# Minibinder design against a Fur family transcriptional regulator from Rhodospirillales

Target sequence: MARTRAHNPRPFKREKHDHRRCVTTALDRAAKVCAAKGARLTAIRRQVLELVWQSHRPAGAYDILAALGRKRDYVAPPTVYRALEFLRAQGLVHRIESLNAFVGCERPGEPHCGQFLICRACGRAAEMADGRIEAAVRRGLAEAGFALERPTVEALGLCPDCQPPAEAGNA

Starting binder sequence: SRKRKLYASVDDIYEAFMNGDYEKMKEILKKYKVNEEDAEDLLIMLKYQKGMNEAFLKKIKELMEEVM

The two are predicted to dock like this:
């Protein structure tokens, strides 16, 4: 019996968290995932993954290319896109389709559908994996006769840090 | 270089493809002497920039044979 993935009740990290640990952890996990699959995490692939993890804001390919140009000699655009395609295929990054941008995967090596929360105020994105959302999508689409290949959910809203303070007064 | 100029032309190639202007596509393919590796580079760029799919690659390869 397939297990429902545990959801993350607080997918957005605090603004002031130790992000260097997030990046270090992600790179260590990526090395393990690639080694287990016999895939090569080359220097350029590792550098692109590190740049995707630089913040919790989705990173576009143009932004990654520009950042690489600051650190290296010229990098051709297809090299970056191929690195991103490799990282996506290994489950190390997700593409947020509505933004045409990438985020690091919080749980590489685990099957899950993409459920992304996007804050319209600060631009941060977070991943969640809620089995109830996945089941509702699958049930609704089955009723429509749609042959679902891969669900992706993108939700636009406000993260906890960007929400207004609780209303203090009377109605 | 030839590749850098080709990459700078990717928007023109995209616009021609979307408009069905295959004669313009042939002009660009001839101008930059697009080979098979170049065609795959164009696809990967447009895939991530514009959501282009394999239909673009199929059309490019078809047109490459016409200009030879």

All structures and binding effects described here were computed, and none was measured.

## 1. Gln49→Arg and Phe56→Glu

The Gln49→Arg and Phe56→Glu swaps were predicted to boost affinity for the target. In the binder's third helix, Gln49 had packed against the target's Tyr81 and hydrogen-bonded to it, whereas Arg49 only grazed the target's Tyr62, Arg95 and Asn100. Position 56, in the fourth helix, made no lasting contact with either side chain. The contacts did not explain the gain, and both swaps were carried forward.

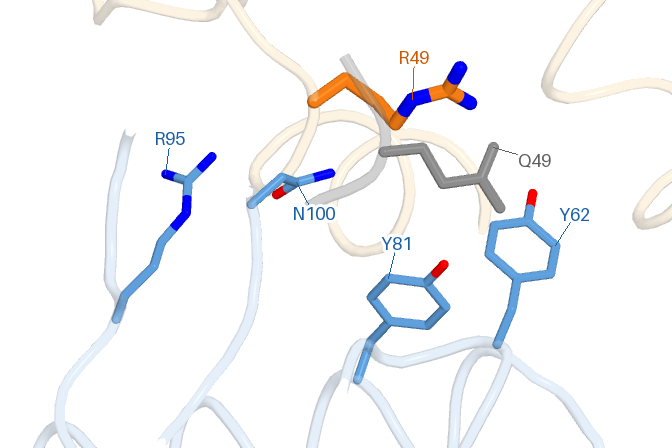
Gln49→Arg near the target's Tyr62, Tyr81, Arg95 and Asn100, with the old side chain in gray, the new one in orange and target residues in blue. Here and below, any dashes link polar atoms that lie close in one sampled model; only those that persist from model to model count as bonds in the text.

## 2. Asp41→Ile and Tyr48→Ile

Following Asp41→Ile and Tyr48→Ile, both in the third helix, the binder was expected to bind far less tightly, and it could not be placed reliably on the target. Asp41 had packed on the target's Pro78 and formed a salt bridge with Arg82. Tyr48 had lain against the target's Tyr81, Glu85, Arg95 and Phe102, with a hydrogen bond to Glu85 and backbone hydrogen bonds to Arg95 and Asn100. Isoleucine offers neither a charge nor a broad ring, so either loss could have mattered. Neither swap was kept.

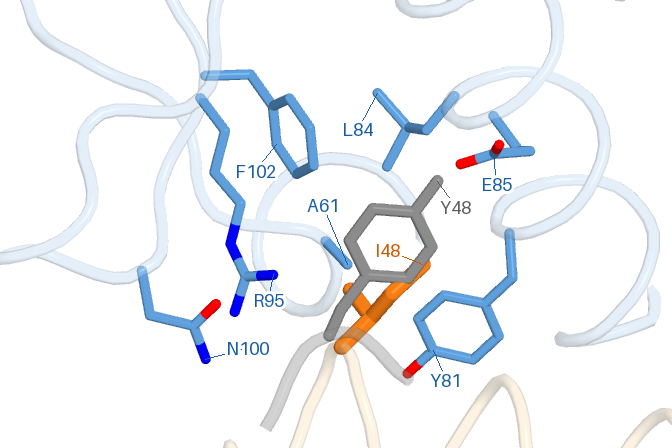
Tyr48→Ile among target residues including Tyr81, Glu85, Arg95 and Phe102.

## 3. Glu40→Asp and Tyr48→Phe

In the variant with Glu40→Asp and Tyr48→Phe, predicted recognition of the target was better. Phe48 kept the packing on the target's Tyr81, Glu85, Arg95 and Phe102 and the backbone hydrogen bond to Asn100, but lost the hydrogen bonds to Glu85 and Arg95. This suggested that the ring mattered more than the hydroxyl. Asp40, also in the third helix, just brushed the target's Arg82, as Glu40 had. No new contact accounted for the gain, and the pair joined the best design so far.

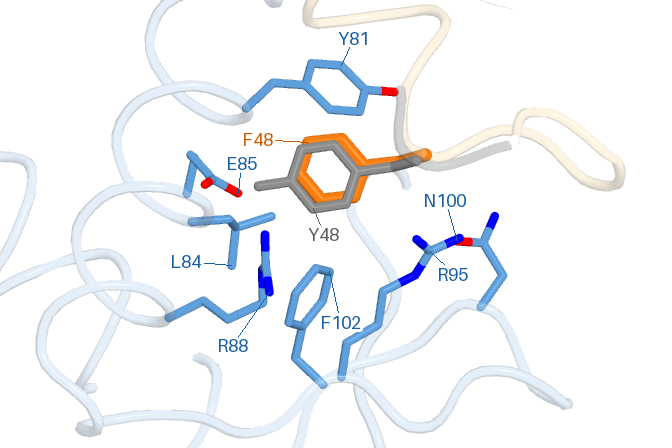
Tyr48→Phe beside target residues including Tyr81, Glu85, Asn100 and Phe102.

## 4. Tyr7→Met and Lys50→Tyr

The Tyr7→Met and Lys50→Tyr swaps seemed to hurt predicted binding badly, leaving no dependable model of the complex. Tyr7, in the binder's first helix, had rested on the target's Pro77 and Pro78, while Lys50, in the third, had only skimmed Asn100. Aromatic rings stack well against prolines, and flexible methionine may have been a poor substitute, although the new bulk at position 50 could also have interfered. Both swaps were dropped.

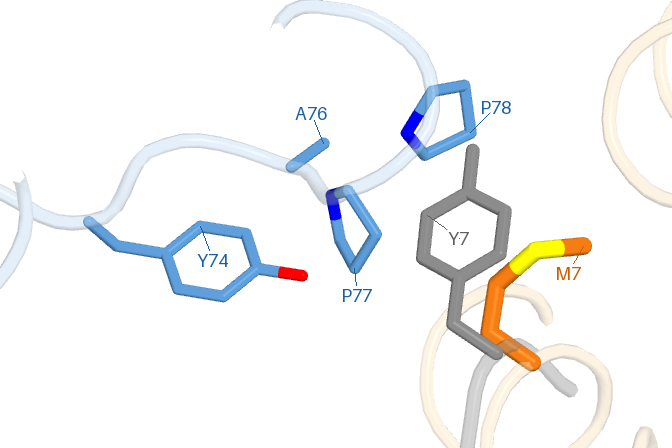
Tyr7→Met near the target's Tyr74, Ala76, Pro77 and Pro78.

## 5. Tyr7→Glu, Lys47→His and Arg49→Leu

Modelled binding with Tyr7→Glu, Lys47→His and Arg49→Leu worsened sharply, and the binder's position became uncertain. Glu7 put a charge where a ring had covered the target's prolines. Lys47, in the third helix, had formed a salt bridge with the target's Glu85, despite lying near the positive Arg88, and the shorter, mostly neutral histidine would be unlikely to replace it. Arg49 had only light contacts to lose. The effects could not be separated, and none of the swaps was retained.

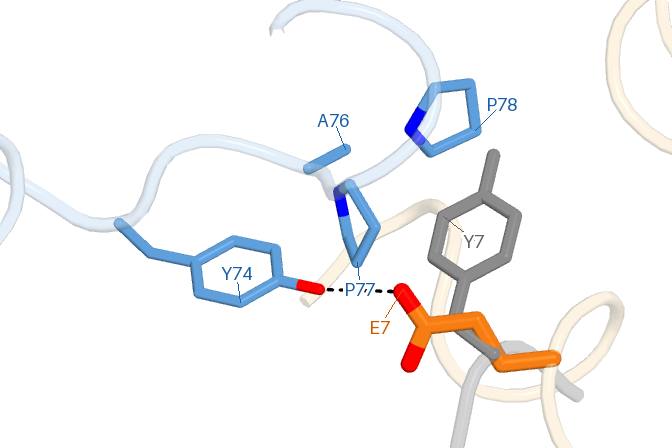
Tyr7→Glu with the target's Tyr74, Ala76, Pro77 and Pro78.

## 6. Tyr7→Arg and Phe48→Tyr

The Tyr7→Arg and Phe48→Tyr swaps severely compromised computed affinity. Arg7 still packed on the target's Pro78 but no longer on Pro77. Tyr48 packed on the same target residues as Phe48, with its backbone hydrogen bond going to Arg95 instead of Asn100. Since earlier designs had accommodated Tyr48, the thinner cover over the prolines was the likelier cause. The best design so far stayed unchanged.

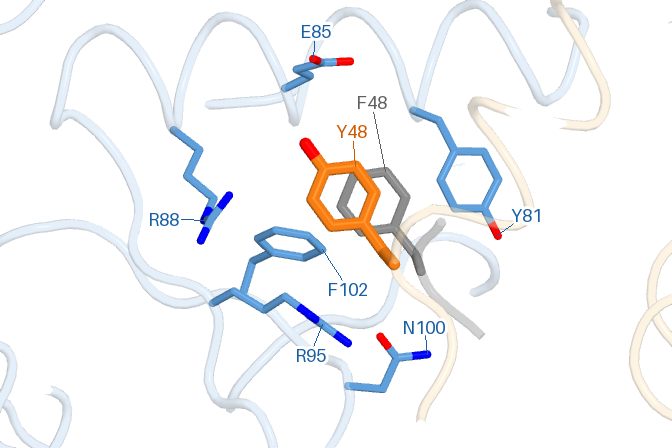
Phe48→Tyr among target residues including Tyr81, Glu85, Arg95 and Asn100.

## 7. Glu27→Lys, Phe48→Tyr and Arg49→Gln

Following Glu27→Lys, Phe48→Tyr and Arg49→Gln, the binder was predicted to bind more tightly. Tyr48 regained its hydrogen bond to the target's Glu85 and kept its packing on Tyr81, Glu85 and Phe102, though not on Arg95. Gln49 packed on the target's Tyr62 and Tyr81 and hydrogen-bonded to Tyr81, a closer fit than arginine's. Position 27, in the second helix, had no stable contact before or after.

The restored hydrogen bonds may have helped, but steps 1 and 3 had improved while losing them, so the charge reversal at position 27 could not be discounted. All three swaps were carried forward.

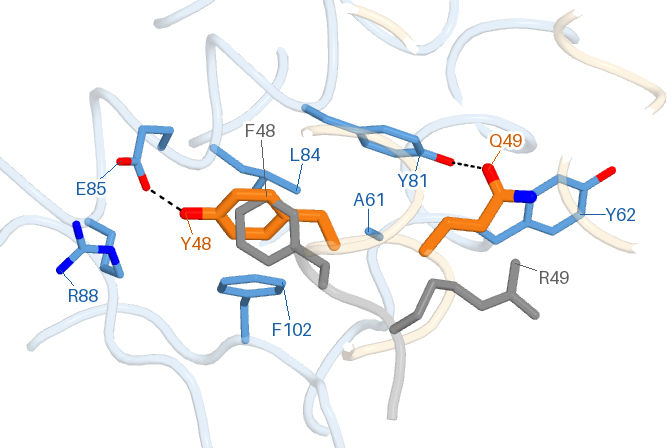
Phe48→Tyr and Arg49→Gln with target residues including Tyr62, Tyr81, Glu85 and Phe102.

## 8. Arg4→Asn and Tyr7→Met

In the variant with Arg4→Asn and Tyr7→Met, modelled recognition of the target was much poorer. Arg4, in the first helix, had packed against Tyr74 in a target loop, and the shorter asparagine lost that contact. Met7 still touched the target's Pro77 and Pro78, so any cost there presumably lay in how well it fitted them compared with a ring. Neither swap was kept.

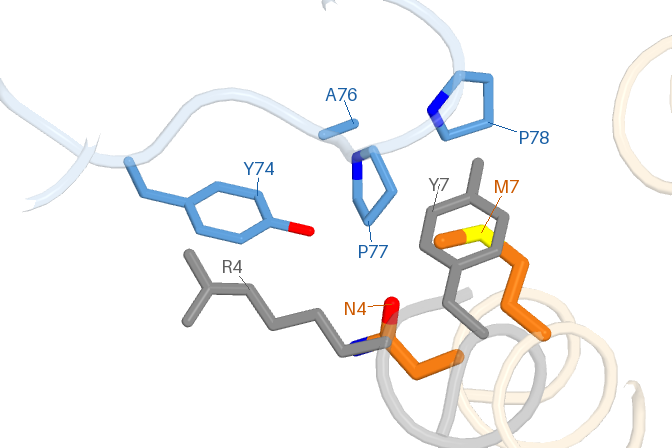
Arg4→Asn and Tyr7→Met beside the target's Tyr74, Ala76, Pro77 and Pro78.

## 9. Arg4→Gln and Tyr7→Glu

The Arg4→Gln and Tyr7→Glu swaps appeared to do great harm to predicted binding. Gln4 did not hold the target's Tyr74, and Glu7 packed on Pro77 but lost Pro78. Farther along the binder, Tyr48 picked up the target's Ala61 and Gln49 left Tyr62. A loosened first helix, with a carboxylate against a nonpolar surface, was a plausible explanation. The pair was discarded.

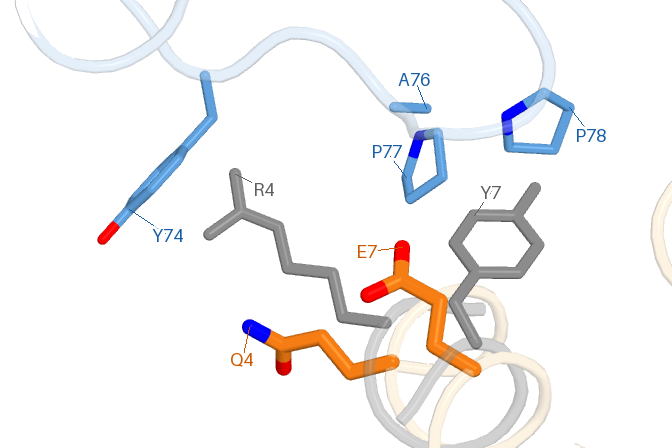
Arg4→Gln and Tyr7→Glu near the target's Tyr74, Ala76, Pro77 and Pro78.

## 10. Tyr7→Arg and Tyr48→Trp

Computed binding with Tyr7→Arg and Tyr48→Trp fell steeply. Arg7 gained a hydrogen bond to the target's Tyr74 and stayed on Pro78, but left Pro77. The larger Trp48 added the target's Ala61 and Leu84 to its packing and still hydrogen-bonded to Glu85, while the backbone hydrogen bond to Asn100 disappeared. The binder's Gln49 lost Tyr62, and Lys47 moved away from Arg88. The new contacts evidently did not offset the losses, but with Arg7 present, tryptophan could not be judged separately. Both swaps were dropped.

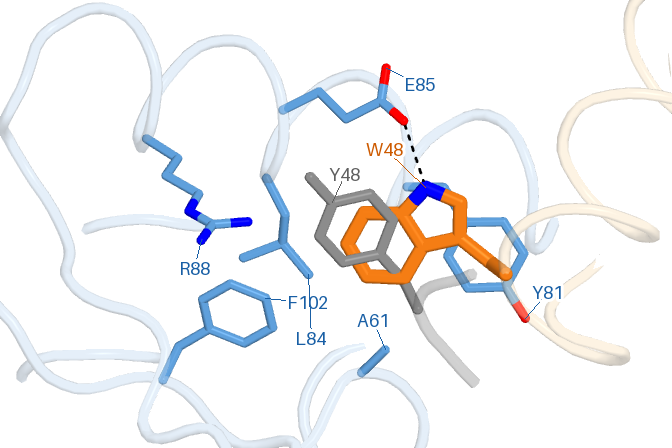
Tyr48→Trp among target residues including Ala61, Tyr81, Leu84, Glu85 and Phe102.

## 11. Asp41→Thr and Lys47→Asn

The Asp41→Thr and Lys47→Asn swaps were predicted to reduce affinity. Thr41 stayed on the target's Pro78 but traded the salt bridge with Arg82 for a hydrogen bond. Asn47 kept a backbone hydrogen bond to the target's Arg95, added another to that residue and avoided the like charge of Arg88, but gave up the salt bridge with Glu85. The binder's Ile44 also lost Pro78, and Tyr48 lost its hydrogen bond to Glu85 while gaining contact with Arg88. Neutral polar groups seemed to replace the charge pairs only partly, and the swaps were not retained.

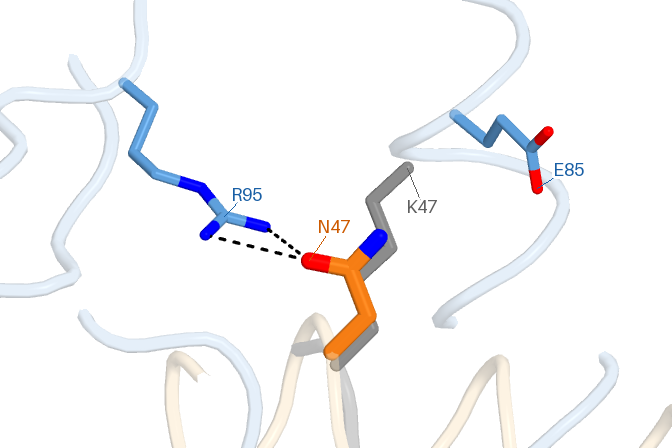
Lys47→Asn beside the target's Glu85 and Arg95.

## 12. Asp40→Thr and Gln49→Val

Following Asp40→Thr and Gln49→Val, the binder was expected to bind much more weakly. Thr40 lost the faint contact with the target's Arg82. Val49 still packed on the target's Tyr81 and gained a backbone hydrogen bond to Asn100, but lost Tyr62 and the hydrogen bond to Tyr81. Arg49 had been tolerated without that bond, so its loss seemed an incomplete explanation. Threonine and valine both branch close to the backbone, which suits helices poorly and may have unsettled the third helix. Neither swap was kept.

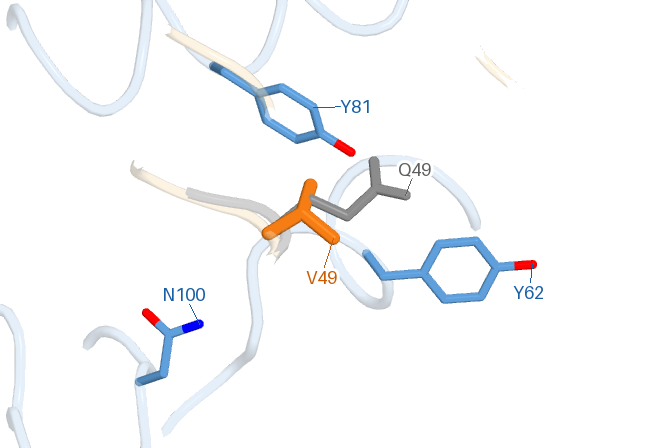
Gln49→Val with the target's Tyr62, Tyr81 and Asn100.

## 13. Tyr7→Leu, Asp41→Glu and Lys50→Leu

In the variant with Tyr7→Leu, Asp41→Glu and Lys50→Leu, predicted recognition of the target was far poorer. Leu7 reached the target's Pro78 but not Pro77. Glu41 preserved the packing on Pro78 and the salt bridge with Arg82, and Leu50 lost only a glancing contact with Asn100. Position 7 was the leading suspect, hinting that a greasy side chain could not stand in for the ring. The best design so far was unchanged.

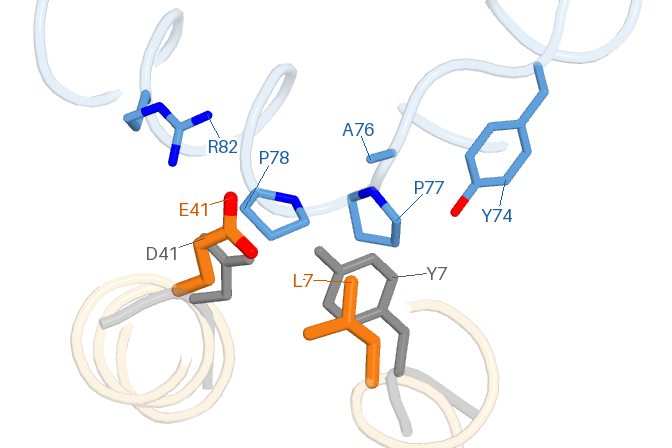
Tyr7→Leu and Asp41→Glu near the target's Tyr74, Ala76, Pro77, Pro78 and Arg82.

## 14. Asp41→Glu and Ile44→Phe

The Asp41→Glu and Ile44→Phe swaps seemed to hurt modelled binding severely, and no reliable binding arrangement emerged. Ile44, in the third helix, had nestled against the target's Pro78, Tyr81 and Arg82, where a rigid phenyl ring may have been too large. Glu41 had maintained the salt bridge in step 13, but that design had also fared badly, so the longer acid could have contributed. Both swaps were discarded.

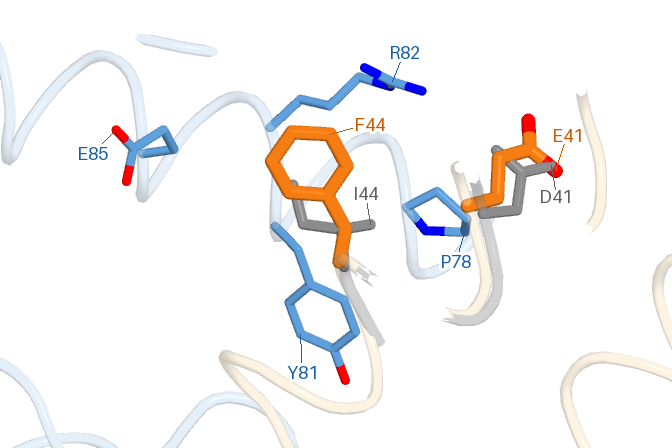
Ile44→Phe and Asp41→Glu beside the target's Pro78, Tyr81, Arg82 and Glu85.

## 15. Tyr7→Arg, Gln49→Val and Gly51→Gln

Predicted binding with Tyr7→Arg, Gln49→Val and Gly51→Gln worsened greatly, and the binder had no well-defined place on the target. The swaps removed the ring on the target's prolines and the amide that bonded to Tyr81, both changes already seen in much weaker designs. Gly51, in a binder loop, had lightly touched the target's Arg95 and Asn100. A side chain there might crowd them or restrict the loop, but its effect was not isolated. None of the swaps was carried forward.

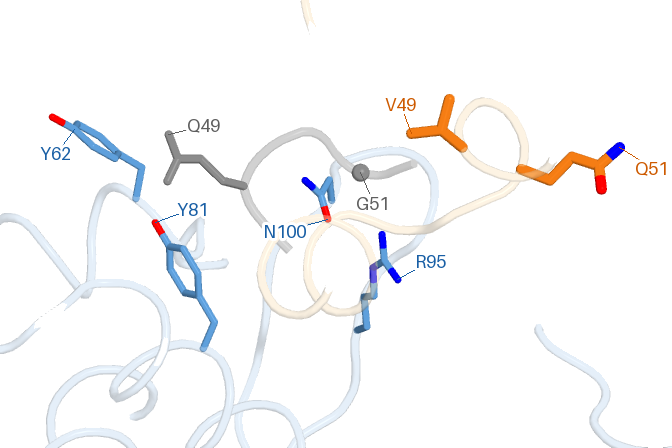
Gln49→Val and Gly51→Gln, with the variant laid onto the earlier design's pose, near the target's Tyr62, Tyr81, Arg95 and Asn100.

## 16. Tyr7→Glu and Ile44→Val

The Tyr7→Glu and Ile44→Val swaps were predicted to cut affinity drastically, leaving the complex too uncertain for contacts to be read. The binder's Tyr7 and Ile44 had both packed on the target's Pro78. Charging one and shortening the other may have stripped that proline of much of its nonpolar cover, though Glu7 had accompanied large losses before and valine's share was unknown. Neither swap was kept.

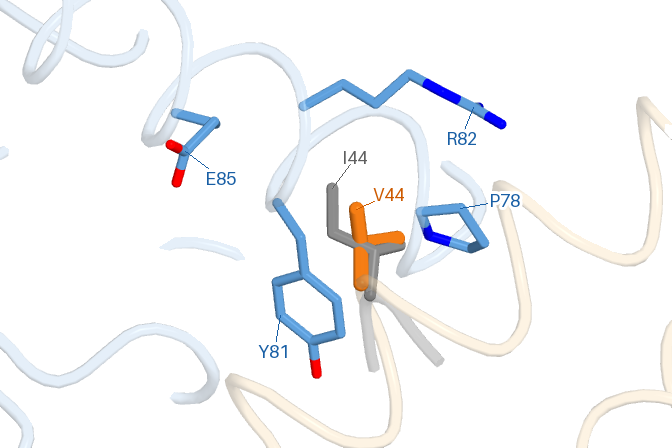
Ile44→Val with the target's Pro78, Tyr81, Arg82 and Glu85.

## The best design and what the target wants

The best design overall came from step 7: SRKRKLYASVDDIYEAFMNGDYEKMKKILKKYKVNEEDADDLLIMLKYQKGMNEAELKKIKELMEEVM

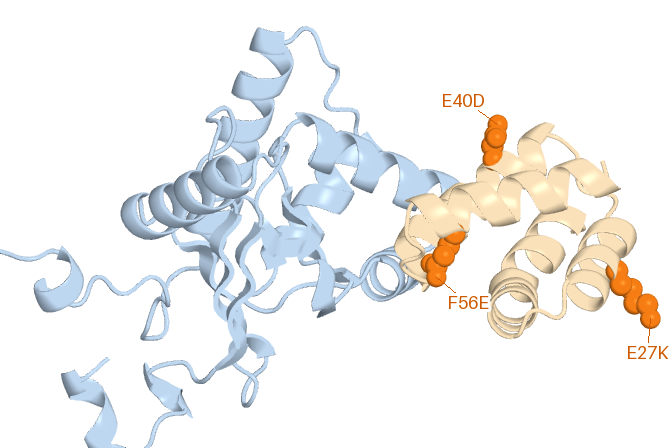
The whole final complex, with the target in pale blue, the binder in pale orange and the side chains that differ from the start as orange spheres.

Its interface was modelled with confidence, and its predicted binding was far better than the starting design's. Because positions 48 and 49 had reverted, it differed from the start only by Glu27→Lys, Glu40→Asp and Phe56→Glu. None of these made a firm contact with the target, so any benefit was probably indirect, perhaps through the binder's fold or charge distribution.

The predictions favored nonpolar cover for the target's Pro77, Pro78 and Tyr81, supplied by the binder's Tyr7, Ile44 and Met45, the last of which was never varied. Position 48 appeared to need an aromatic ring, tyrosine or phenylalanine, against the target's Tyr81, Glu85 and Phe102. Around this core, the preferred designs paired the binder's Asp41 with the target's Arg82 and Lys47 with Glu85, and laid the long Arg4 side chain against Tyr74. At position 49, glutamine fitted against the target's Tyr62 and Tyr81, although arginine was tolerated.

The predictions argued most consistently against replacing Tyr7, since every design with methionine, glutamate, arginine or leucine there fared far worse. They also disfavored shortening Arg4, resizing Ile44, neutralizing the salt bridges, and placing threonine at 40, isoleucine at 48 or valine at 49. Every swap was made alongside others, so these preferences remained inferences from combinations.